# Substitutions in a minibinder against a Phyllobacterium ImmA/IrrE family metallo-endopeptidase

The starting design was a 77-residue minibinder that laid two helices against the metallo-endopeptidase.

Target: MNIALAREMMVYAADLLKYRCPNDPPEIRVEPDLKCLGQIRWSWLRPPVITLRHWRDGNLKDQGVLVHELAHHVQRENGVDMTDNVSYQYDKTEVEAITAQCRWLQSKGENPRDQLSEASIFKMTGDREFAKMEWLDSQPIGARFNTRRISGDFALR

Starting binder: MSEEEKEARRKELRAEIKEYYKKMKKVYDKILENQVLANIGEPEEARRAKQENKELYKKYNQLFDEKGEVLIELDGL

Computed backbone of the complex, before any changes:
């Protein structure tokens, strides 16, 4: 893994999303058995780790996945709430990460709209939100849950 | 209304709520796509995506409110 390239991607994502750039990218591992293409994990007790299913030198799709996870690292280091338990915050953080991913690939000569047409990630994000809403609406014990209205705050800053 | 009639009505209302979820999800998915397009598209494409989302927010919120009315009726059975 080229650490200089990962740093360049992290700087790009931070500048694009208008966040302070962290000093260092997290540890990056490649694990062929990963169930998704990439993920970042962190906790109060451990430094964050990015795990990728694939890393092929010069492969722009793999670079896009890494930029996506580095955007999440940048968000977390800037105090963005990375959970989905209060608001549409999770979906906003995904819109930002996908934006950085698409912009990186665009800067390399790719058409980012091809990525959007293949982006089942928006369907999965929407499915997760509606599964949560369905569960809240179906609770049998007495409380009516006031589920979320969209306020129009999803736009990139 | 008998308990049997109430349960039949509950089934109808649950089906209506499921249809609201489907409609709302389509609107929500389009909203997310438009937010990315607003960030990466050419200026006029981005402007149209932002303008469309203003209408989609209204549509999503209307569906949310209508589903809320169905939930209130279901809760009262």
């Amino acid at each position: 893994m080229n650490i200089a390239l990962a740093r360049e991607m992290m700087v790009y994502a931070a500048d694009l999303l208008k966040y302070r750039c962290p000093n260092d990218p997290p540890e990056i591992r490649v694990e062929p058995d990963l169930k998704c293409l990439g993920q970042i994990r962190w906790s109060w007790l451990r430094p964050p780790v990015i795990t990728l299913r694939h890393w092929r030198d010069g492969n722009l799709k793999d670079q896009g996945v890494l930029v996506h996870e580095l955007a999440h690292h940048v968000q977390r280091e800037n105090g963005v709430d990375m959970t989905d338990n209060v608001s549409y915050q999770y979906d906003k953080t995904e819109v930002e990460a996908i934006t950085a991913q698409c912009r990186w690939l665009q800067s390399k000569g790719e058409n980012p709209r091809d990525q959007l047409s293949e982006a089942s990630i928006f369907k999965m994000t929407g499915d997760r939100e509606f599964a949560k809403m369905e569960w809240l609406d179906s609770q049998p014990i007495g409380a009516r849950f006031n589920t979320r209205r969209i306020s129009g705050d999803f736009a990139l800053r | 209304m008998s308990e049997e009639e109430k349960e039949a009505r509950r089934k109808e209302l649950r089906a209506e709520i499921k249809e609201y979820y489907k409609k709302m999800k389509k609107v929500y998915d389009k909203i997310l796509e438009n937010q990315v397009l607003a960030n990466i598209g050419e200026p006029e494409e981005a402007r149209r995506a932002k303008q469309e989302n203003k209408e989609l927010y209204k549509k999503y919120n209307q569906l949310f409110d209508e589903k809320g009315e169905v939930l209130i009726e279901l809760d009262g059975l």

Residues numbered 88 and above are the target's, and lower numbers are the binder's. Helix 1 ran from Y21, beside F130, past L32 and F122, to I40, beside C102. Helix 2 met the loop around R149 and I150.

All structures and outcomes were computed, and none was confirmed by experiment. Each design was compared with its parent, the best design up to that point.

## Design 1: N39F and L71N

N39F with L71N was predicted to make the binder stick far less tightly. In the parent, N39 hydrogen-bonded to T99 and L71 rested against D137. The variant could not be placed reliably, so a poor fit for the bulky phenylalanine was only a possibility.

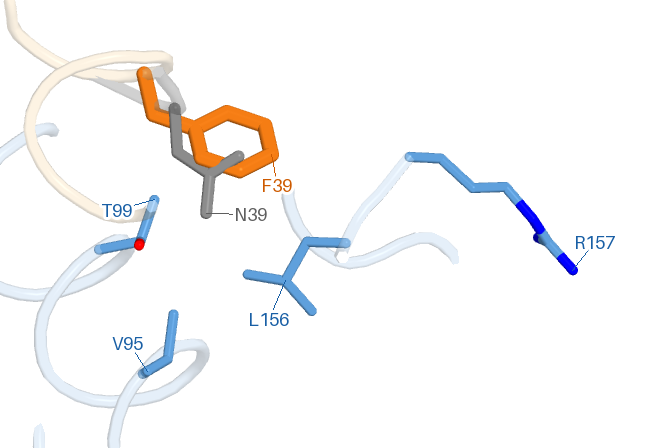
N39F near target V95, T99 and L156, with the old side chain gray, the new one orange and target residues blue. Here and below, any dashes link polar atoms that lie close in one sampled model; the discussion ignores those that don't recur across predictions.

## Design 2: L32F, E33L and N61D

For L32F, E33L and N61D, the prediction was enhanced binding. F32 kept leucine's contacts with F122 and T125, left F154, and reached E94, V95 and I98. L33 added L116, while D61 added hydrogen bonds to S151. Fuller hydrophobic packing and better loop contacts could both have helped. This became the parent.

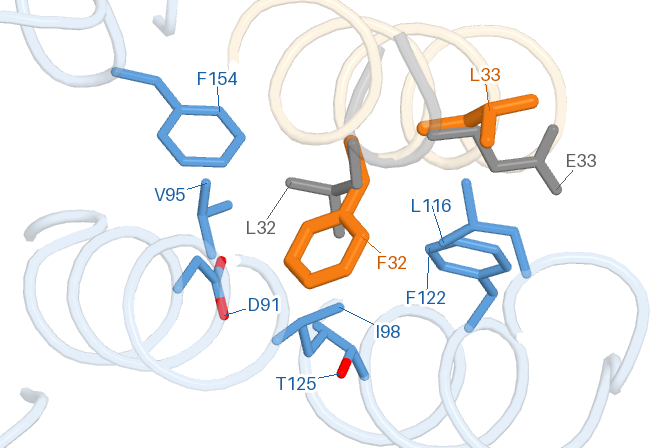
L32F and E33L among target V95, I98, L116 and F122.

## Design 3: Q35N and D61Q

The Q35N, D61Q form was modelled to grip about as tightly as the parent, which was retained. N35 gave up L156 but hydrogen-bonded to Y90, while Q61 lost the bonds to I150 and S151. Either gain and loss cancelled, or neither mattered much here.

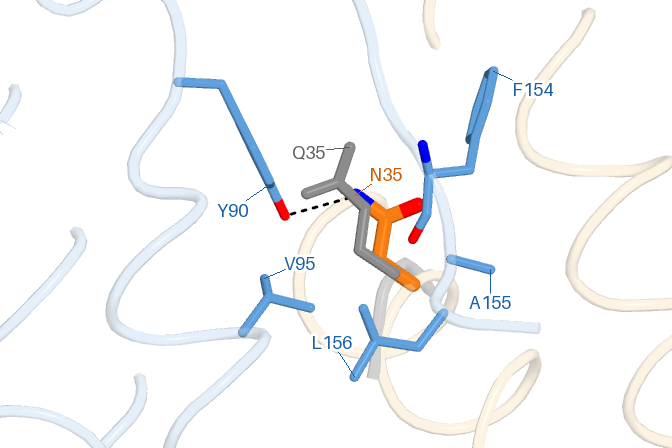
Q35N near target Y90, V95 and F154.

## Design 4: V36I and N39S

Given V36I and N39S, the variant was expected to fall far short of the parent. I36 added contact with V95. S39 kept the backbone hydrogen bond to R103 but lost T99, suggesting that serine was too short to replace asparagine.

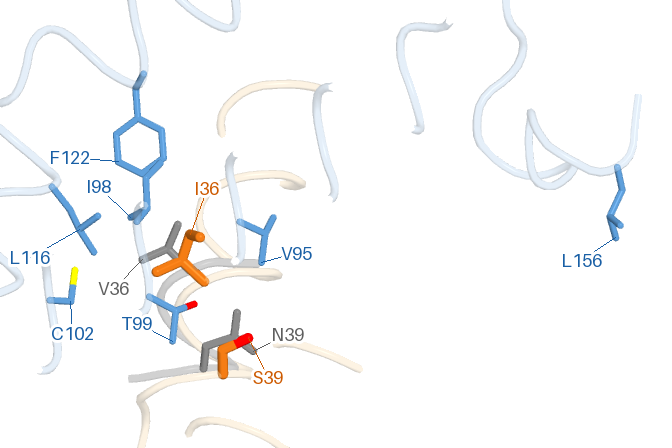
V36I and N39S near target V95, I98 and T99.

## Design 5: K18H and L33D

K18H with L33D weakened predicted binding. H18 replaced a salt bridge to E134 with a hydrogen bond. D33 only grazed L116 and left F122, hydrophobic neighbours that probably suited leucine better than a short, charged side chain.

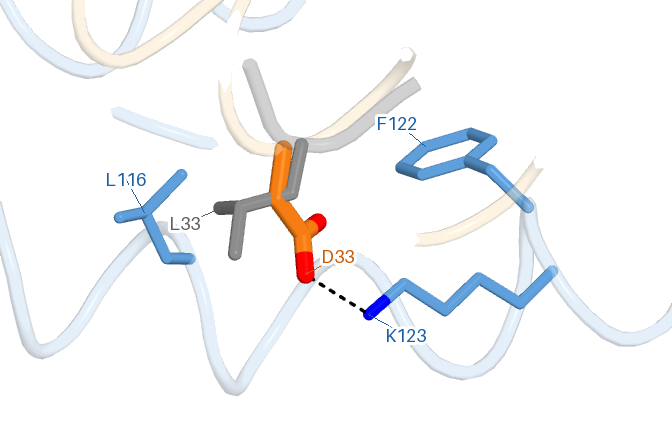
L33D near target L116, F122 and K123.

## Design 6: F32Y and E69A

The prediction for F32Y with E69A was reduced binding. Y32 touched the same residues as F32, and position 69 had no lasting target contact in either form. These contacts did not explain the drop, though the added hydroxyl may have been awkward in a largely hydrophobic site.

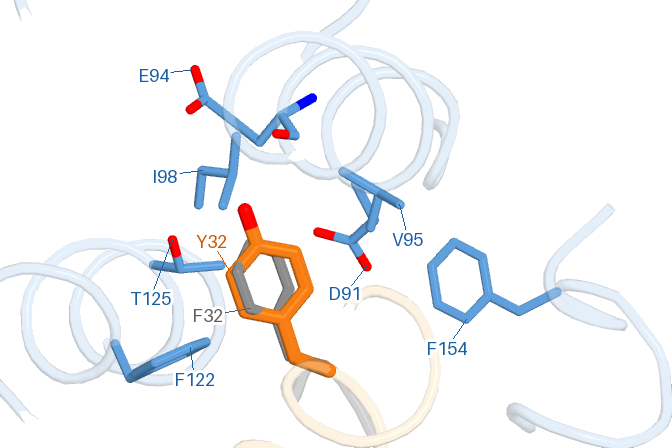
F32Y among target V95, I98, F122 and T125.

## Design 7: D29M, E45W and L71I

The D29M, E45W, L71I form was predicted to grip far less tightly. In the parent, D29 skimmed F122, E45 paired with R113, and L71 lay against D137 and R144. Tryptophan could not supply that salt bridge, but without a trustworthy pose the cause remained open.

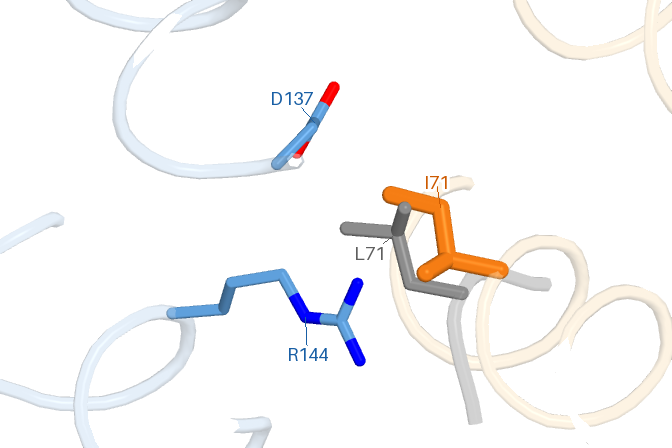
L71I near target D137 and R144.

## Design 8: I40L, Y60L and D65N

With I40L, Y60L and D65N, expected binding fell far below the parent's, and the binder's placement became uncertain. I40 had nestled against T99 and C102, Y60 had hydrogen-bonded to Y88, and D65 had paired with R149. The altered shape, missing hydroxyl or lost charge could each have mattered.

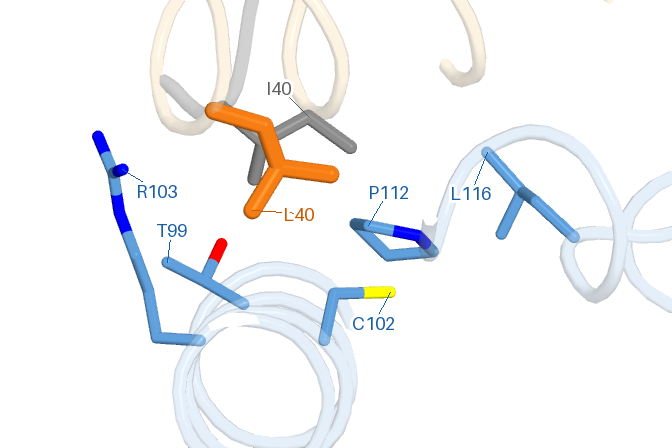
I40L near target T99, C102, P112 and L116.

## Design 9: M24P, Y28F and F64H

M24P, Y28F and F64H were predicted to loosen binding greatly, and no dependable pose emerged. M24 had touched F130 and M133, Y28 had hydrogen-bonded to D91, and F64 had met T147. Proline tends to disrupt helices and phenylalanine lacks tyrosine's hydroxyl, giving two plausible causes.

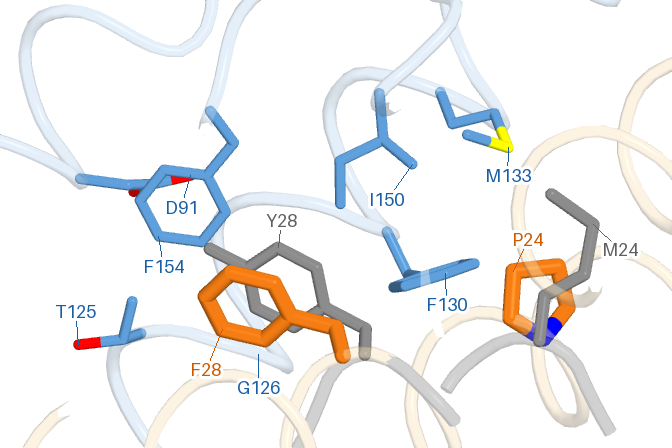
Y28F and M24P laid onto the parent's pose, near target D91, F130 and M133.

## Design 10: D29R and D75E

For D29R with D75E, the prediction was stronger binding. Where D29 had hardly made contact, R29 hydrogen-bonded to the backbone of K123 and T125 and formed a salt bridge with D127. Arginine's length and positive charge seemed to suit this spot. E75 traded a salt bridge with R144 for a bond to the I141 backbone, so it may have contributed too. Both were carried forward.

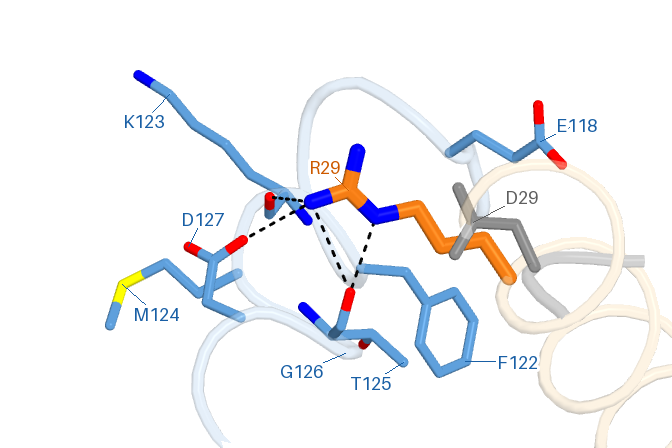
D29R near target K123, T125 and D127.

## Design 11: F32N and I40Q

The F32N, I40Q form had a far weaker predicted grip and no reliable placement. F32 had contacted V95 and T125, and I40 had contacted C102 and L116. Polar amides were probably poor replacements on these largely nonpolar surfaces.

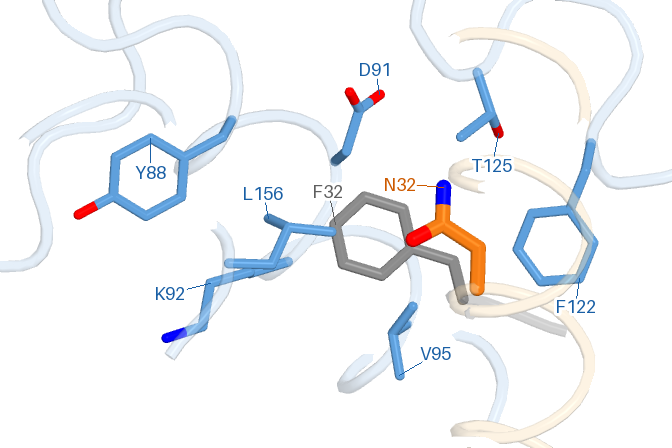
F32N laid onto the parent's pose, near target D91, V95 and T125.

## Design 12: Q35E and V36I

Given Q35E and V36I, the variant was expected to surpass the parent, and it took its place. E35 added F154 to its contact with V95. I36 kept V95 and I98 but left L116 and F122. Nearby, F32 regained E94 and I98, and R29 bonded to the F122 backbone, suggesting a better-seated helix. This also made N39S the likelier problem in design 4.

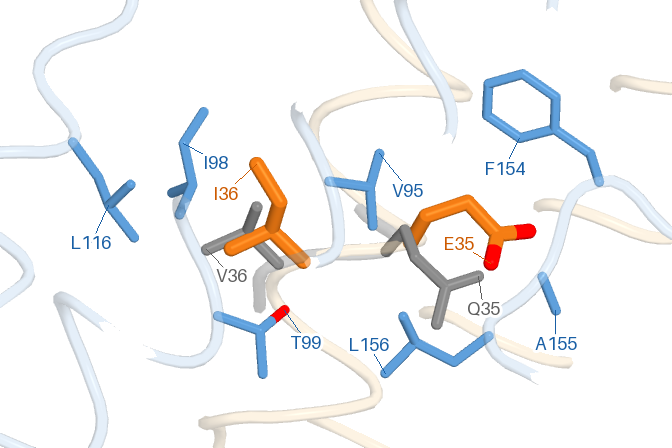
V36I and Q35E near target V95, I98 and F154.

## Design 13: Y57E and D61E

Y57E with D61E was predicted to make the binder stick far less tightly. E57 lost tyrosine's packing against I150 and F154. E61 kept its charge but only brushed R149 and S151. Since the similarly long Q61 had been tolerated in design 3, the missing ring may have mattered more.

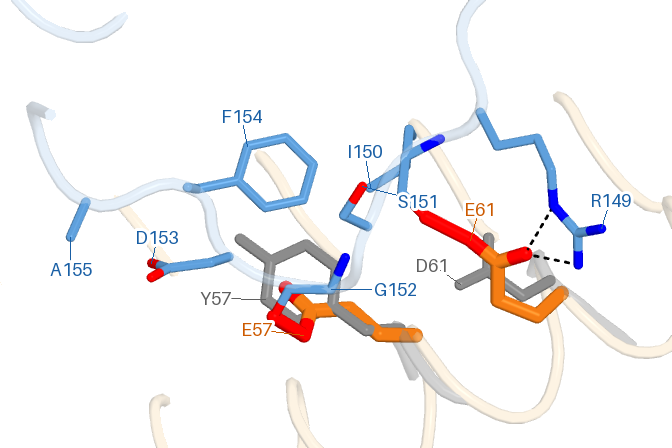
D61E and Y57E near target R149, I150, S151 and F154.

## Design 14: L37Y and D65S

The prediction for L37Y with D65S was reduced binding. Y37 lay against R113 and L116, whereas leucine had only grazed R113. S65 lost the salt bridge to R149, a loss the extra packing apparently did not repay.

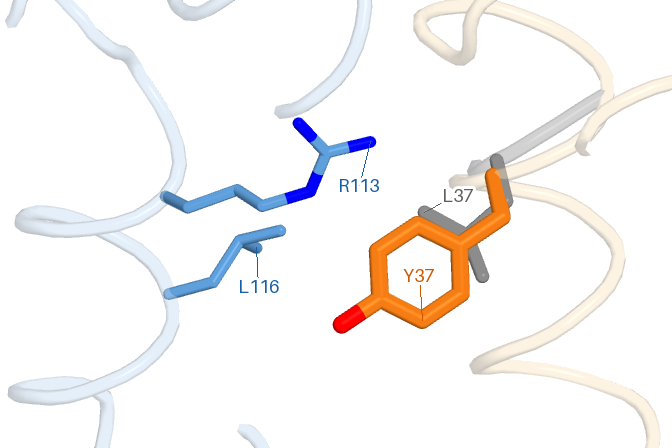
L37Y near target R113 and L116.

## Design 15: Y57H and F64K

The Y57H, F64K form was modelled to grip less tightly. Y57 had covered I150 and F154, and F64 had leaned on R149, but neither replacement held a steady contact. Histidine's smaller, more polar ring may have fitted poorly, and R149 may have repelled lysine.

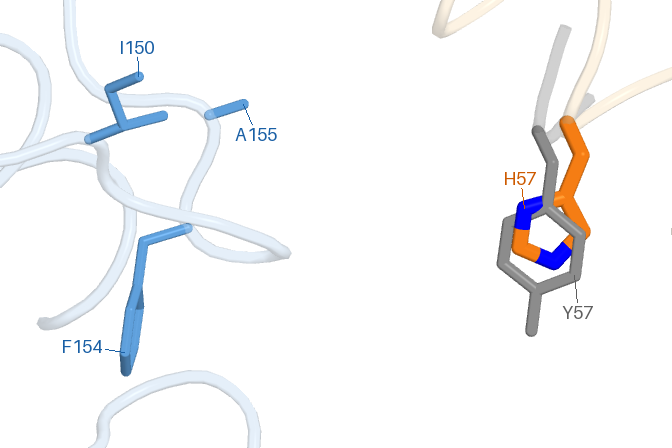
Y57H near target I150, F154 and A155.

## Design 16: D61N and E75D

With D61N and E75D, both reversions, the variant was expected to fall short of the parent. N61 lost the salt bridge to R149 and the hydrogen bonds to I150 and S151. D75 left I141 and recovered R144, which seemingly did not compensate.

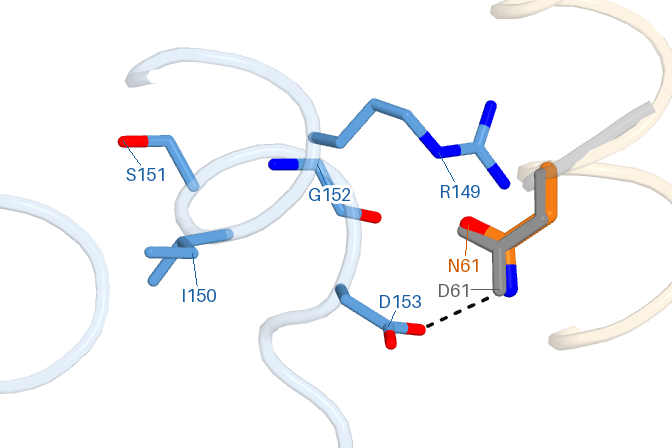
D61N near target R149, I150 and S151.

## Design 17: K25N and L33Q

K25N with L33Q greatly weakened predicted binding. N25 stayed against F130 but lost the salt bridge to D127. Q33 still touched F122, though with a polar side chain. R29 also lost its bonds to the target backbone, suggesting a disturbance that spread to neighbours.

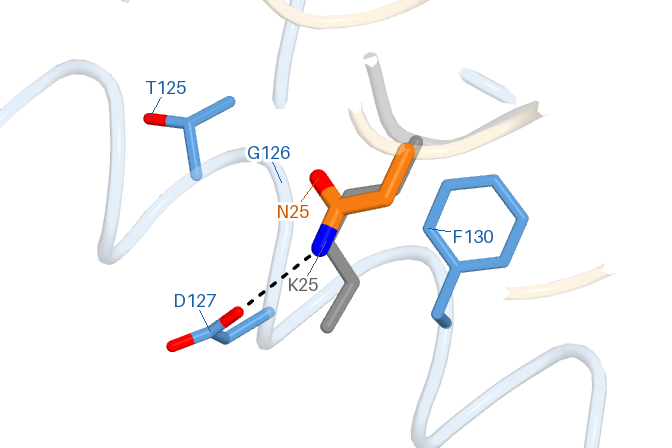
K25N near target G126, D127 and F130.

## Design 18: F32L and D61N

For F32L with D61N, the prediction was much weaker binding. L32 kept only I121 and T125 of the ring's broad contact. N61 retained its bond to the I150 backbone but lost S151 and the salt bridge. The drop exceeded that of design 16, which shared D61N, suggesting that leucine underfilled the site.

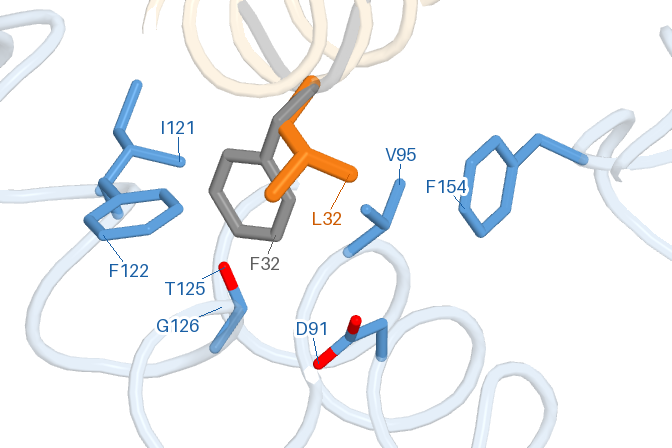
F32L among target V95, I121, F122 and T125.

## What this target wants from a binder

Design 12 was the best overall, with a confidently modelled interface and far stronger predicted binding than the start. It carried D29R, L32F, E33L, Q35E, V36I, N61D and D75E.

Final binder: MSEEEKEARRKELRAEIKEYYKKMKKVYRKIFLNEILANIGEPEEARRAKQENKELYKKYDQLFDEKGEVLIELEGL

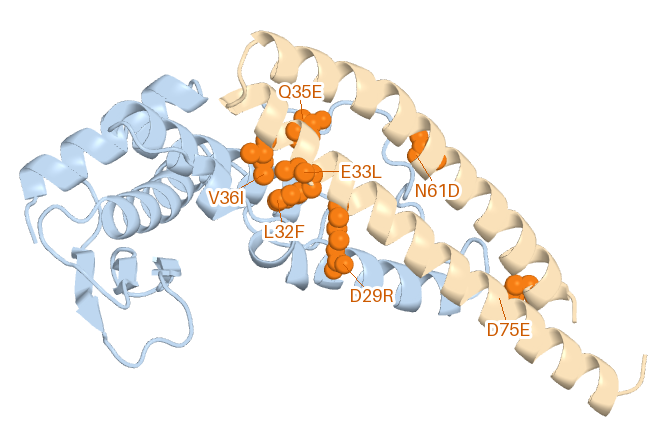
The final complex, with the target pale blue, the binder pale orange and side chains that differ from the start as orange spheres.

Because substitutions always came in groups, each position's role was inferred. On helix 1, the predictions favored phenylalanine at 32 against V95, I98 and F122, with aliphatic side chains at 33, 36 and 40. They also favored positive K25 and R29 near D127, and hydrogen bonds from Y28 to D91 and from N39 to T99.

On helix 2, they favored aromatic Y57, Y60 and F64 along the loop containing R149 and I150, with acidic D61 and D65 facing R149, although glutamine at 61 was tolerated alongside Q35N.

The predictions disfavored designs that put polar side chains on the hydrophobic patches, shrank or hydroxylated F32, replaced N39 or Y57, put proline in helix 1, or gave up the salt bridges from K25, E45 or D65.